# Substitutions in a minibinder against a DUF2237 protein

The target is a DUF2237 domain-containing protein.

Target sequence: MGTTNTGAKNVLGGQLECCCTSPMTGFHRDGFCNTGPMDIGRHVVCAQVTAEFLAYTRAQGNDLSTPHPPHFPGLRPGDRWCLCADRWAEALRAGVAPPIVLKATHENALRTIKLEDLMRYAIDAPEREPATN

Starting binder: QDIIKILKAIYYTSMDIFMSEVYNILKDNPKYFKKFYKFVKKNPKSKKYLKHLEKIYKEIEKQ

The predicted pose of the binder on its target:
């Protein structure tokens, strides 16, 4: 797992972490929101989908709820998935963006999404506890 | 094998899934490319779908 990720960075500048393996997500079907030349959609935002987001994105022609076995399980609220950056941005503009995992969101997302917007929706915001020093 | 059926179902339900899964399916099953391409060409939704398929074909042929 660590060796498959040594070259990829998340939006915080650290090593890209796994988004989810159940359901198995990622453009390369390896659980990571990695990207590459063939990933036209830029499936780089690790999002924890909500019922509201799923209904909205379905209405936009992006039905993520219907299963297509064995290749796509259908998503339920709470599932994590590597979303196309533009689909997350679309939901943000509509006020229905789902929470995201910063450490599992590839740095490529920053090409079209402000870090401050990602931070606002982060499940894994850095800890804010006072240092013991 | 239901590869063509699965590809058609994805085509009609989600562009996000199409852009991620079709490459992986066709990479593993390249013999279905021409059949699926012909289907998409006869059933157009957006130029992005055909452009994506053409890029997939070129990448598979480089292997």
């Amino acid at each position: 797992m660590g060796t498959t990720n040594t070259g990829a960075k998340n939006v915080l500048g650290g090593q890209l972490e796994c988004c989810c393996t159940s359901p198995m997500t990622g453009f390369h079907r390896d659980g990571f929101c990695n990207t590459g030349p063939m990933d036209i959609g830029r499936h780089v935002v690790c999002a924890q989908v909500t019922a509201e987001f799923l209904a909205y994105t379905r209405a936009q022609g992006n039905d993520l709820s219907t299963p297509h076995p064995p290749h796509f399980p259908g998503l339920r609220p709470g599932d994590r998935w590597c979303l196309c950056a533009d689909r997350w941005a679309e939901a943000l503009r509509a006020g229905v963006a789902p929470p995201i995992v910063l450490k599992a969101t590839h740095e490529n997302a920053l090409r079209t999404i402000k870090l401050e917007d990602l931070m606002r929706y982060a499940i894994d915001a850095p800890e804010r506890e006072p240092a013991t020093n | 094998q239901d590869i063509i059926k699965i590809l058609k179902a994805i085509y009609y339900t989600s562009m996000d899934i199409f852009m991620s899964e079709v490459y992986n399916i066709l990479k593993d099953n390249p013999k279905y490319f021409k059949k699926f391409y012909k289907f998409v060409k006869k059933n157009p939704k957006s130029k992005k779908y055909l452009k994506h398929l053409e890029k997939i074909y070129k990448e598979i042929e480089k292997q």

All structures and binding changes here are computed predictions, not laboratory measurements.

## Arginine in place of Ser14, glutamine in place of Ser20, leucine in place of Lys55

Are these binder substitutions bad news? Yes, predicted binding suffers. Neither this variant nor the starting binder docks convincingly, so contacts cannot explain why. The starting binder remains the working design.

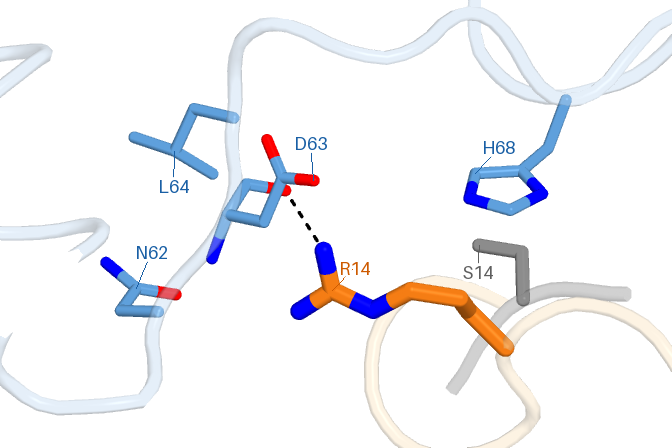
Arginine (orange) in place of Ser14 (gray), with target Asn62, Asp63 and His68 (blue); the old binder is overlaid on the new pose. Only one of the repeated predictions is pictured each time, with dashes for its possible hydrogen bonds; a bond that most other predictions lack is treated as absent in the text.

## Leucine in place of both Ile10 and Glu21

Is this variant predicted to bind better? Yes, and it becomes the working design. A definite pose emerges, with Leu10 in helix 1 against target His68 and Leu21 in helix 2 against target His71. Leucine plausibly suits these ring faces, though neither substitution can be credited alone.

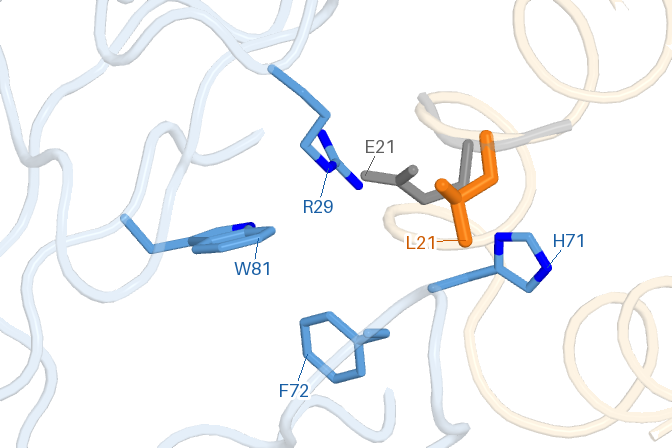
Leucine in place of Glu21, with target Arg29, His71, Phe72 and Trp81.

## Alanine in place of Tyr23, leucine in place of Lys48

Which binds more strongly, this variant or the working design? The working design, by a wide predicted margin. Tyr23 in helix 2 rests against target Phe27 and Met38, and Lys48 in helix 4 against target Ile40. The variant has no reliable placement, perhaps for want of the aromatic ring, although either substitution could be responsible.

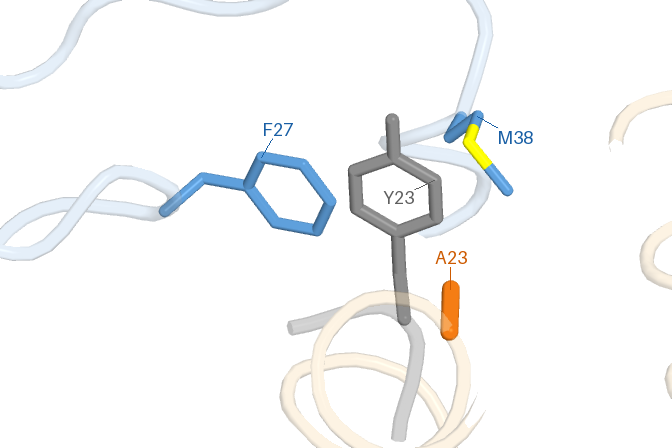
Alanine in place of Tyr23, with target Phe27 and Met38.

## Tryptophan in place of Ser14, methionine in place of Ile17

What would you expect from this pair? Expect much weaker binding. The binder's loop residue Ser14 hydrogen-bonds to target Asn62 and the Asp63 backbone, while Ile17 nestles among target Leu64, Phe72 and Trp81. The pose becomes uncertain: tryptophan may crowd the loop, or flexible methionine may fit the hydrophobic patch less well.

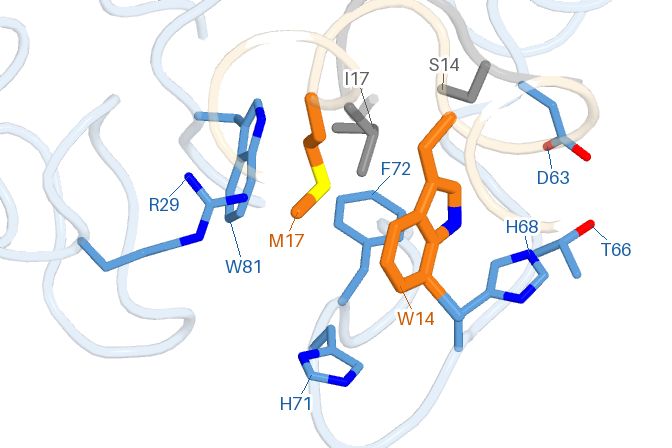
Tryptophan and methionine in place of Ser14 and Ile17, with target Asp63, Phe72 and Trp81.

## Asparagine in place of Asp16, glutamine in place of Asn24

Does binding survive these helix 2 substitutions intact? No, it is predicted to weaken, leaving no dependable pose. Asp16 forms a salt bridge with target Arg87, and Asn24 hydrogen-bonds to the target's Phe27 backbone. Either losing the charge or lengthening the amide could matter.

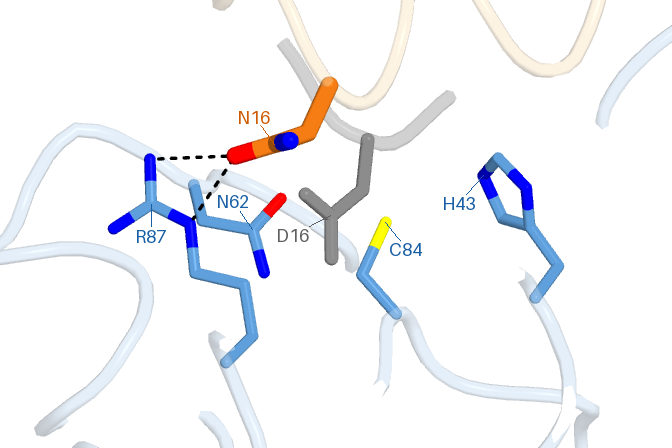
Asparagine in place of Asp16, with target His43, Asn62, Cys84 and Arg87.

## Aspartate in place of Leu21

Does this substitution hurt? Yes, modelled binding suffers and the pose becomes unclear. Leu21 covers target His71, and a short, charged side chain probably makes a poor substitute for that nonpolar surface.

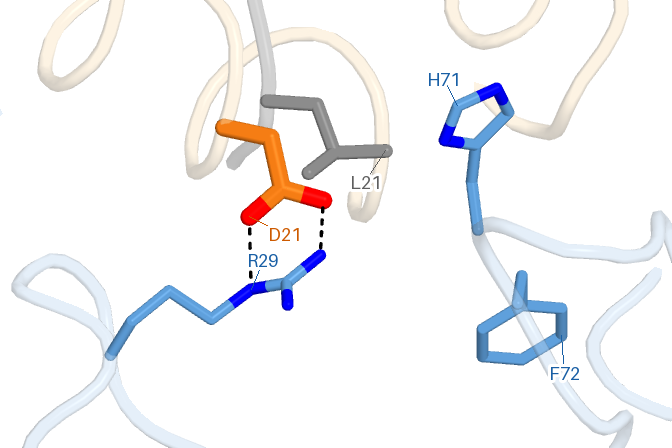
Aspartate in place of Leu21, with target Arg29, His71 and Phe72.

## Arginine in place of Ser14

Is arginine alone predicted to make a better binder? No, a worse one. Serine's hydrogen bonds to target Asn62 and Asp63 give way to an unsettled pose, suggesting that the binder's loop lies too close to the target for a long side chain.

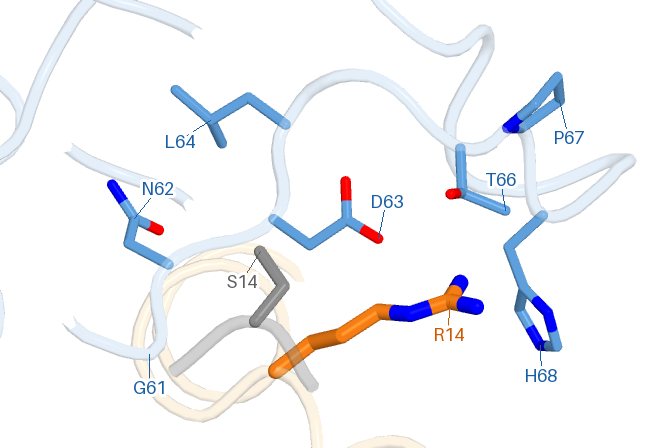
Arginine in place of Ser14, with target Gly61, Asn62 and Asp63.

## Serine in place of Thr13, valine in place of Ser14, histidine in place of Ile25

How does this variant rank against the working design? Far lower in predicted binding, with no clear docking. Thr13 and Ser14 both hydrogen-bond to the target's Asp63 backbone, and Ile25 touches target His71. Valine lacks serine's hydroxyl and histidine is more polar than isoleucine, but the three effects cannot be separated.

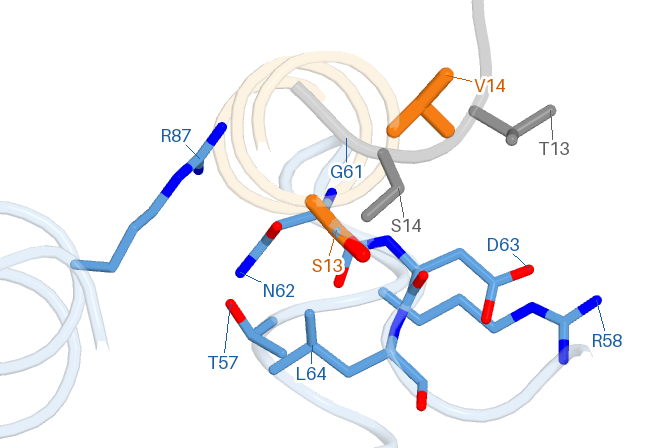
Serine and valine in place of Thr13 and Ser14, overlaid on the earlier pose, with target Asn62 and Asp63.

## Histidine in place of Asn24

What should happen with histidine here? Expect much stronger binding; His24 joins the working design. Like asparagine, it hydrogen-bonds to the backbone of target Phe27, but it also lies against that residue. The ring probably helps by adding contact surface while preserving the polar link.

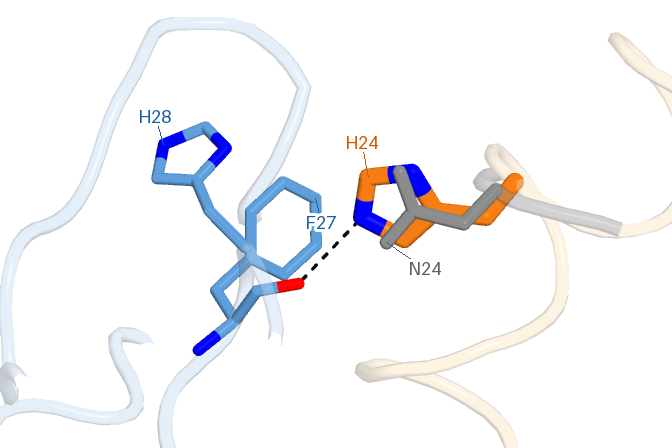
Histidine in place of Asn24, with target Phe27 and His28.

## Arginine in place of Ser14, with His24 present

Does binding withstand arginine now? No, it falls sharply in the prediction. Serine's bond to the target's Asp63 backbone is exchanged for an uncertain pose, again consistent with crowding at the loop.

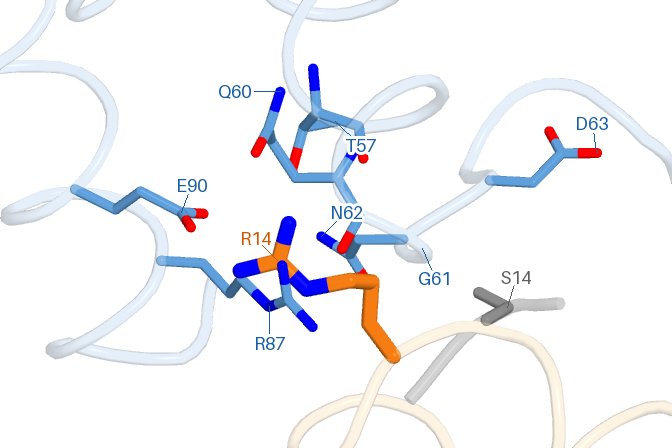
Arginine in place of Ser14, overlaid on the earlier pose, with target Asn62, Asp63 and Arg87.

## Isoleucine in place of Leu10, asparagine in place of His24, glutamate in place of Lys48

Is this combination bad news? Yes, predicted binding suffers greatly, and docking becomes unreliable. Lys48 now has no persistent target contact, so suspicion falls on replacing Leu10 and His24, which meet target His68 and Phe27. The earlier gain from His24 alone supports that reading.

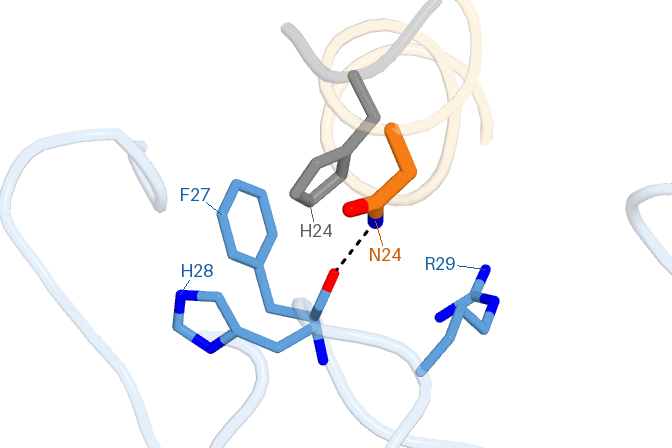
Asparagine in place of His24, with target Phe27, His28 and Arg29.

## Glutamate in place of Tyr49

Is this variant the better binder? No, it is predicted to be worse. Tyr49 in helix 4 only grazes target Ile40, and glutamate makes no lasting contact. A charge may be unwelcome near isoleucine, but so faint a contact explains little.

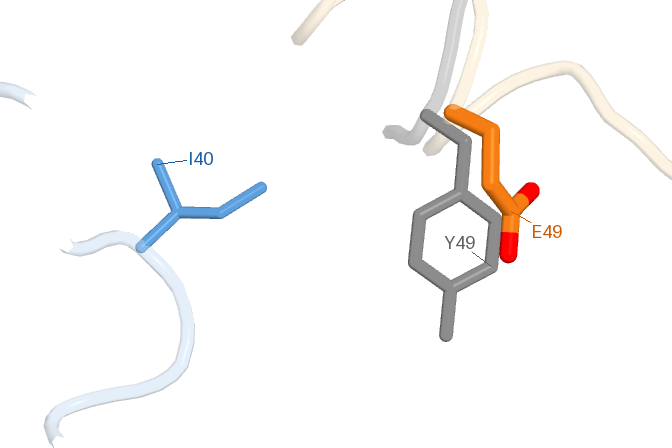
Glutamate in place of Tyr49, with target Ile40.

## Aspartate in place of Ser20

Which gives stronger binding, aspartate or serine? Serine, by far, in the prediction. Aspartate turns this helix 2 position's hydrogen bond with target Arg29 into a salt bridge and still touches target His43. However, binder Thr13 and Ser14 lose their hold on target Asp63, so an attractive local pairing may cost more elsewhere.

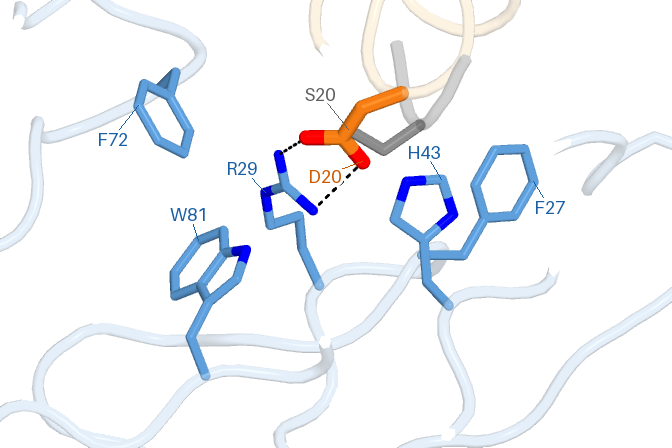
Aspartate in place of Ser20, with target Arg29 and His43.

## Proline in place of Met15

What would you expect from proline at the start of helix 2? Expect stronger binding; Pro15 is carried forward. A backbone hydrogen bond to target Gly61 gives way to contact with target Asn62, while binder Ser14 and Asp16 lose some contact with target Asp63 and Asn62, respectively. Proline often suits a helix's first turn, and its rigidity may outweigh those losses.

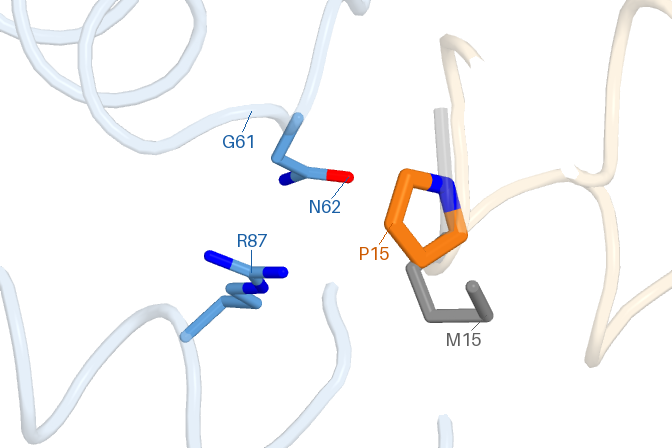
Proline in place of Met15, with target Gly61, Asn62 and Arg87.

## Alanine in place of Phe18, isoleucine in place of Ser20

Does binding come through this pair intact? No, it is predicted to weaken greatly. Position 18 has no consistent target contact either way. Ile20 touches target Phe27 and His43 but cannot keep serine's hydrogen bond to target Arg29. Binder residues 14 to 16 lose contacts while Ile3 and Thr13 gain some, suggesting an unfavorable shift that either substitution might cause.

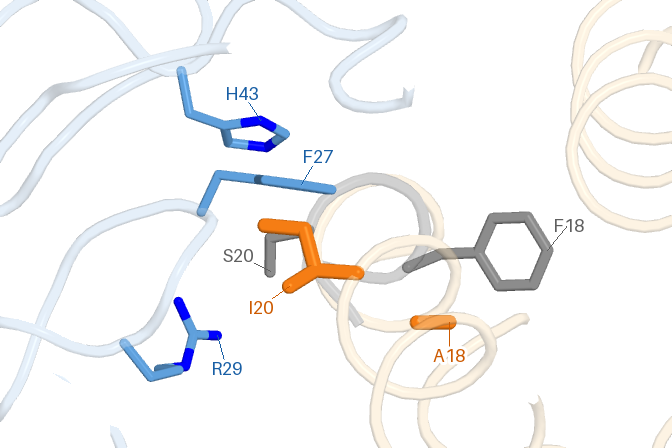
Alanine and isoleucine in place of Phe18 and Ser20, with target Phe27, Arg29 and His43.

## Serine in place of Asp16, glutamate in place of Lys35, leucine in place of Ile56

Do these substitutions do harm? Yes, computed binding drops steeply, with no trustworthy pose. Asp16 engages target His43, Asn62, Leu64 and Cys84, and Ile56 in helix 4 meets target Met38, while Lys35 in helix 3 has no regular target partner. Losing aspartate's contacts is a tempting explanation, but this variant does not isolate it.

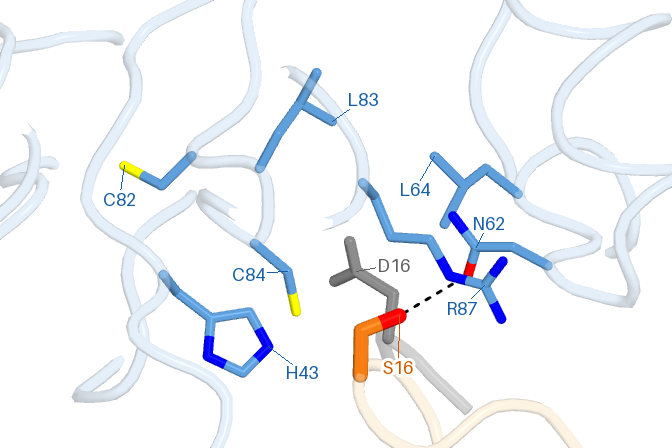
Serine in place of Asp16, with target His43, Asn62, Leu64 and Cys84.

## Glutamine in place of both Ala9 and His24, methionine in place of Ser14

Is this variant predicted to be better? No, far worse, and its placement is doubtful. Ala9 brushes target His68, Ser14 bonds to target Asp63, and His24 holds target Phe27. Added bulk at the two small positions or loss of the histidine ring could each contribute.

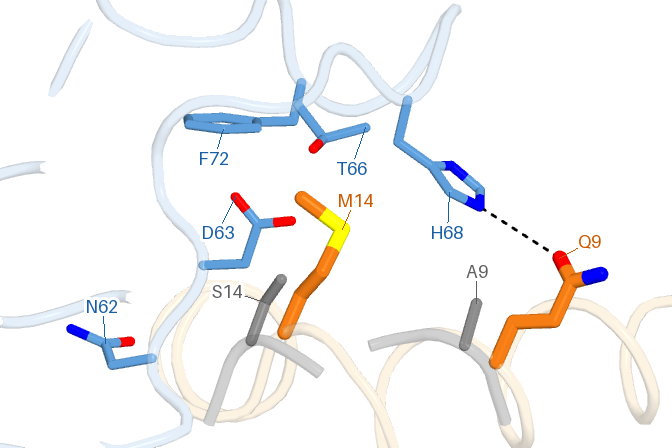
Glutamine and methionine in place of Ala9 and Ser14, with target Asp63 and His68.

## Alanine in place of Ser14, serine in place of Asp16, glutamate in place of Met19

Which ranks higher, this variant or the working design? The variant is predicted to bind more strongly, and all three substitutions are kept. Ala14 gives up the hydrogen bond to target Asp63 and just skims target residues 61 to 63. Ser16 loses aspartate's contacts with target Leu64 and Cys84 but keeps the backbone bonds to target His43 and Asn62, and its side chain bonds to the latter. Glu19, like methionine, lies against target Ile40 and Gly41.

Elsewhere, binder Tyr49 settles against target Ile40, and binder Ile56 leaves target Met38. These exchanges do not clearly explain the gain, but they show that neither Ser14's hydroxyl nor Asp16's charge is essential in this setting.

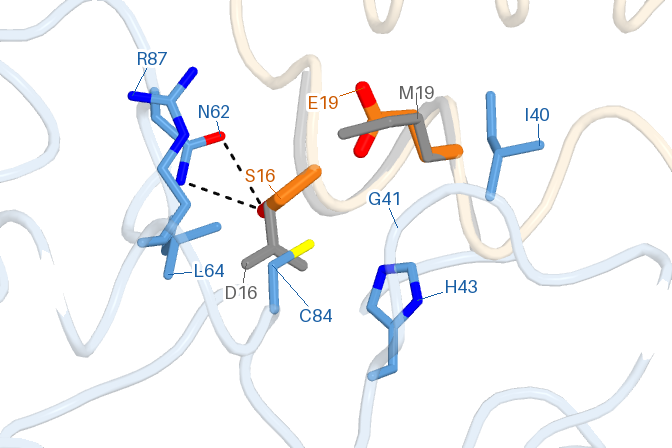
Serine and glutamate in place of Asp16 and Met19, with target Ile40, Gly41, His43 and Asn62.

## The resulting design

This last variant is the best overall, with a confidently modelled interface and far better predicted binding than the start. It carries Leu10, Ala14, Pro15, Ser16, Glu19, Leu21 and His24.

Final binder: QDIIKILKALYYTAPSIFESLVYHILKDNPKYFKKFYKFVKKNPKSKKYLKHLEKIYKEIEKQ

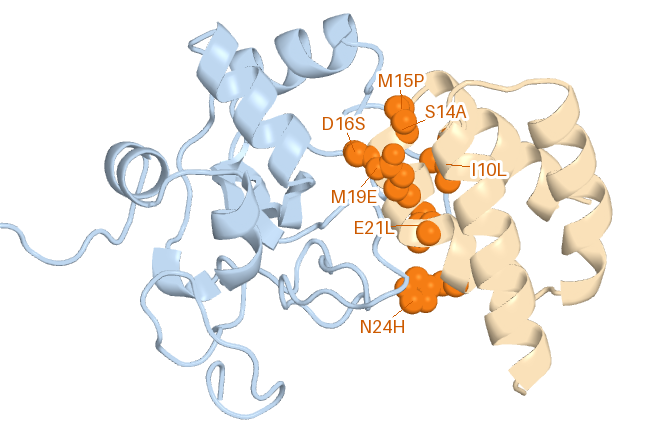
The final complex, with the target pale blue, the binder pale orange and side chains that differ from the start as orange spheres.

## What this target wants from a binder

The predictions favor an interface centered on binder helix 2. Nonpolar side chains cover the target's rings and hydrophobic patches: Ile17 meets target Leu64, Phe72 and Trp81; Ile6, Leu21 and Ile25 meet target His71; and Leu10 meets target His68. Binder Tyr23 and helix 4 cover the target's Met38 and Ile40 region.

They also favor histidine at binder position 24 for target Phe27, a small neutral hydroxyl at 20 for target Arg29, and proline at 15. Position 14 appears to need serine or alanine, probably so that the binder backbone at 13 and 16 can reach target Asp63, Asn62 and His43. The predictions argue against bulk at binder position 14, acidic side chains at 20, 21 or 49, and new contacts that come at the expense of those backbone bonds.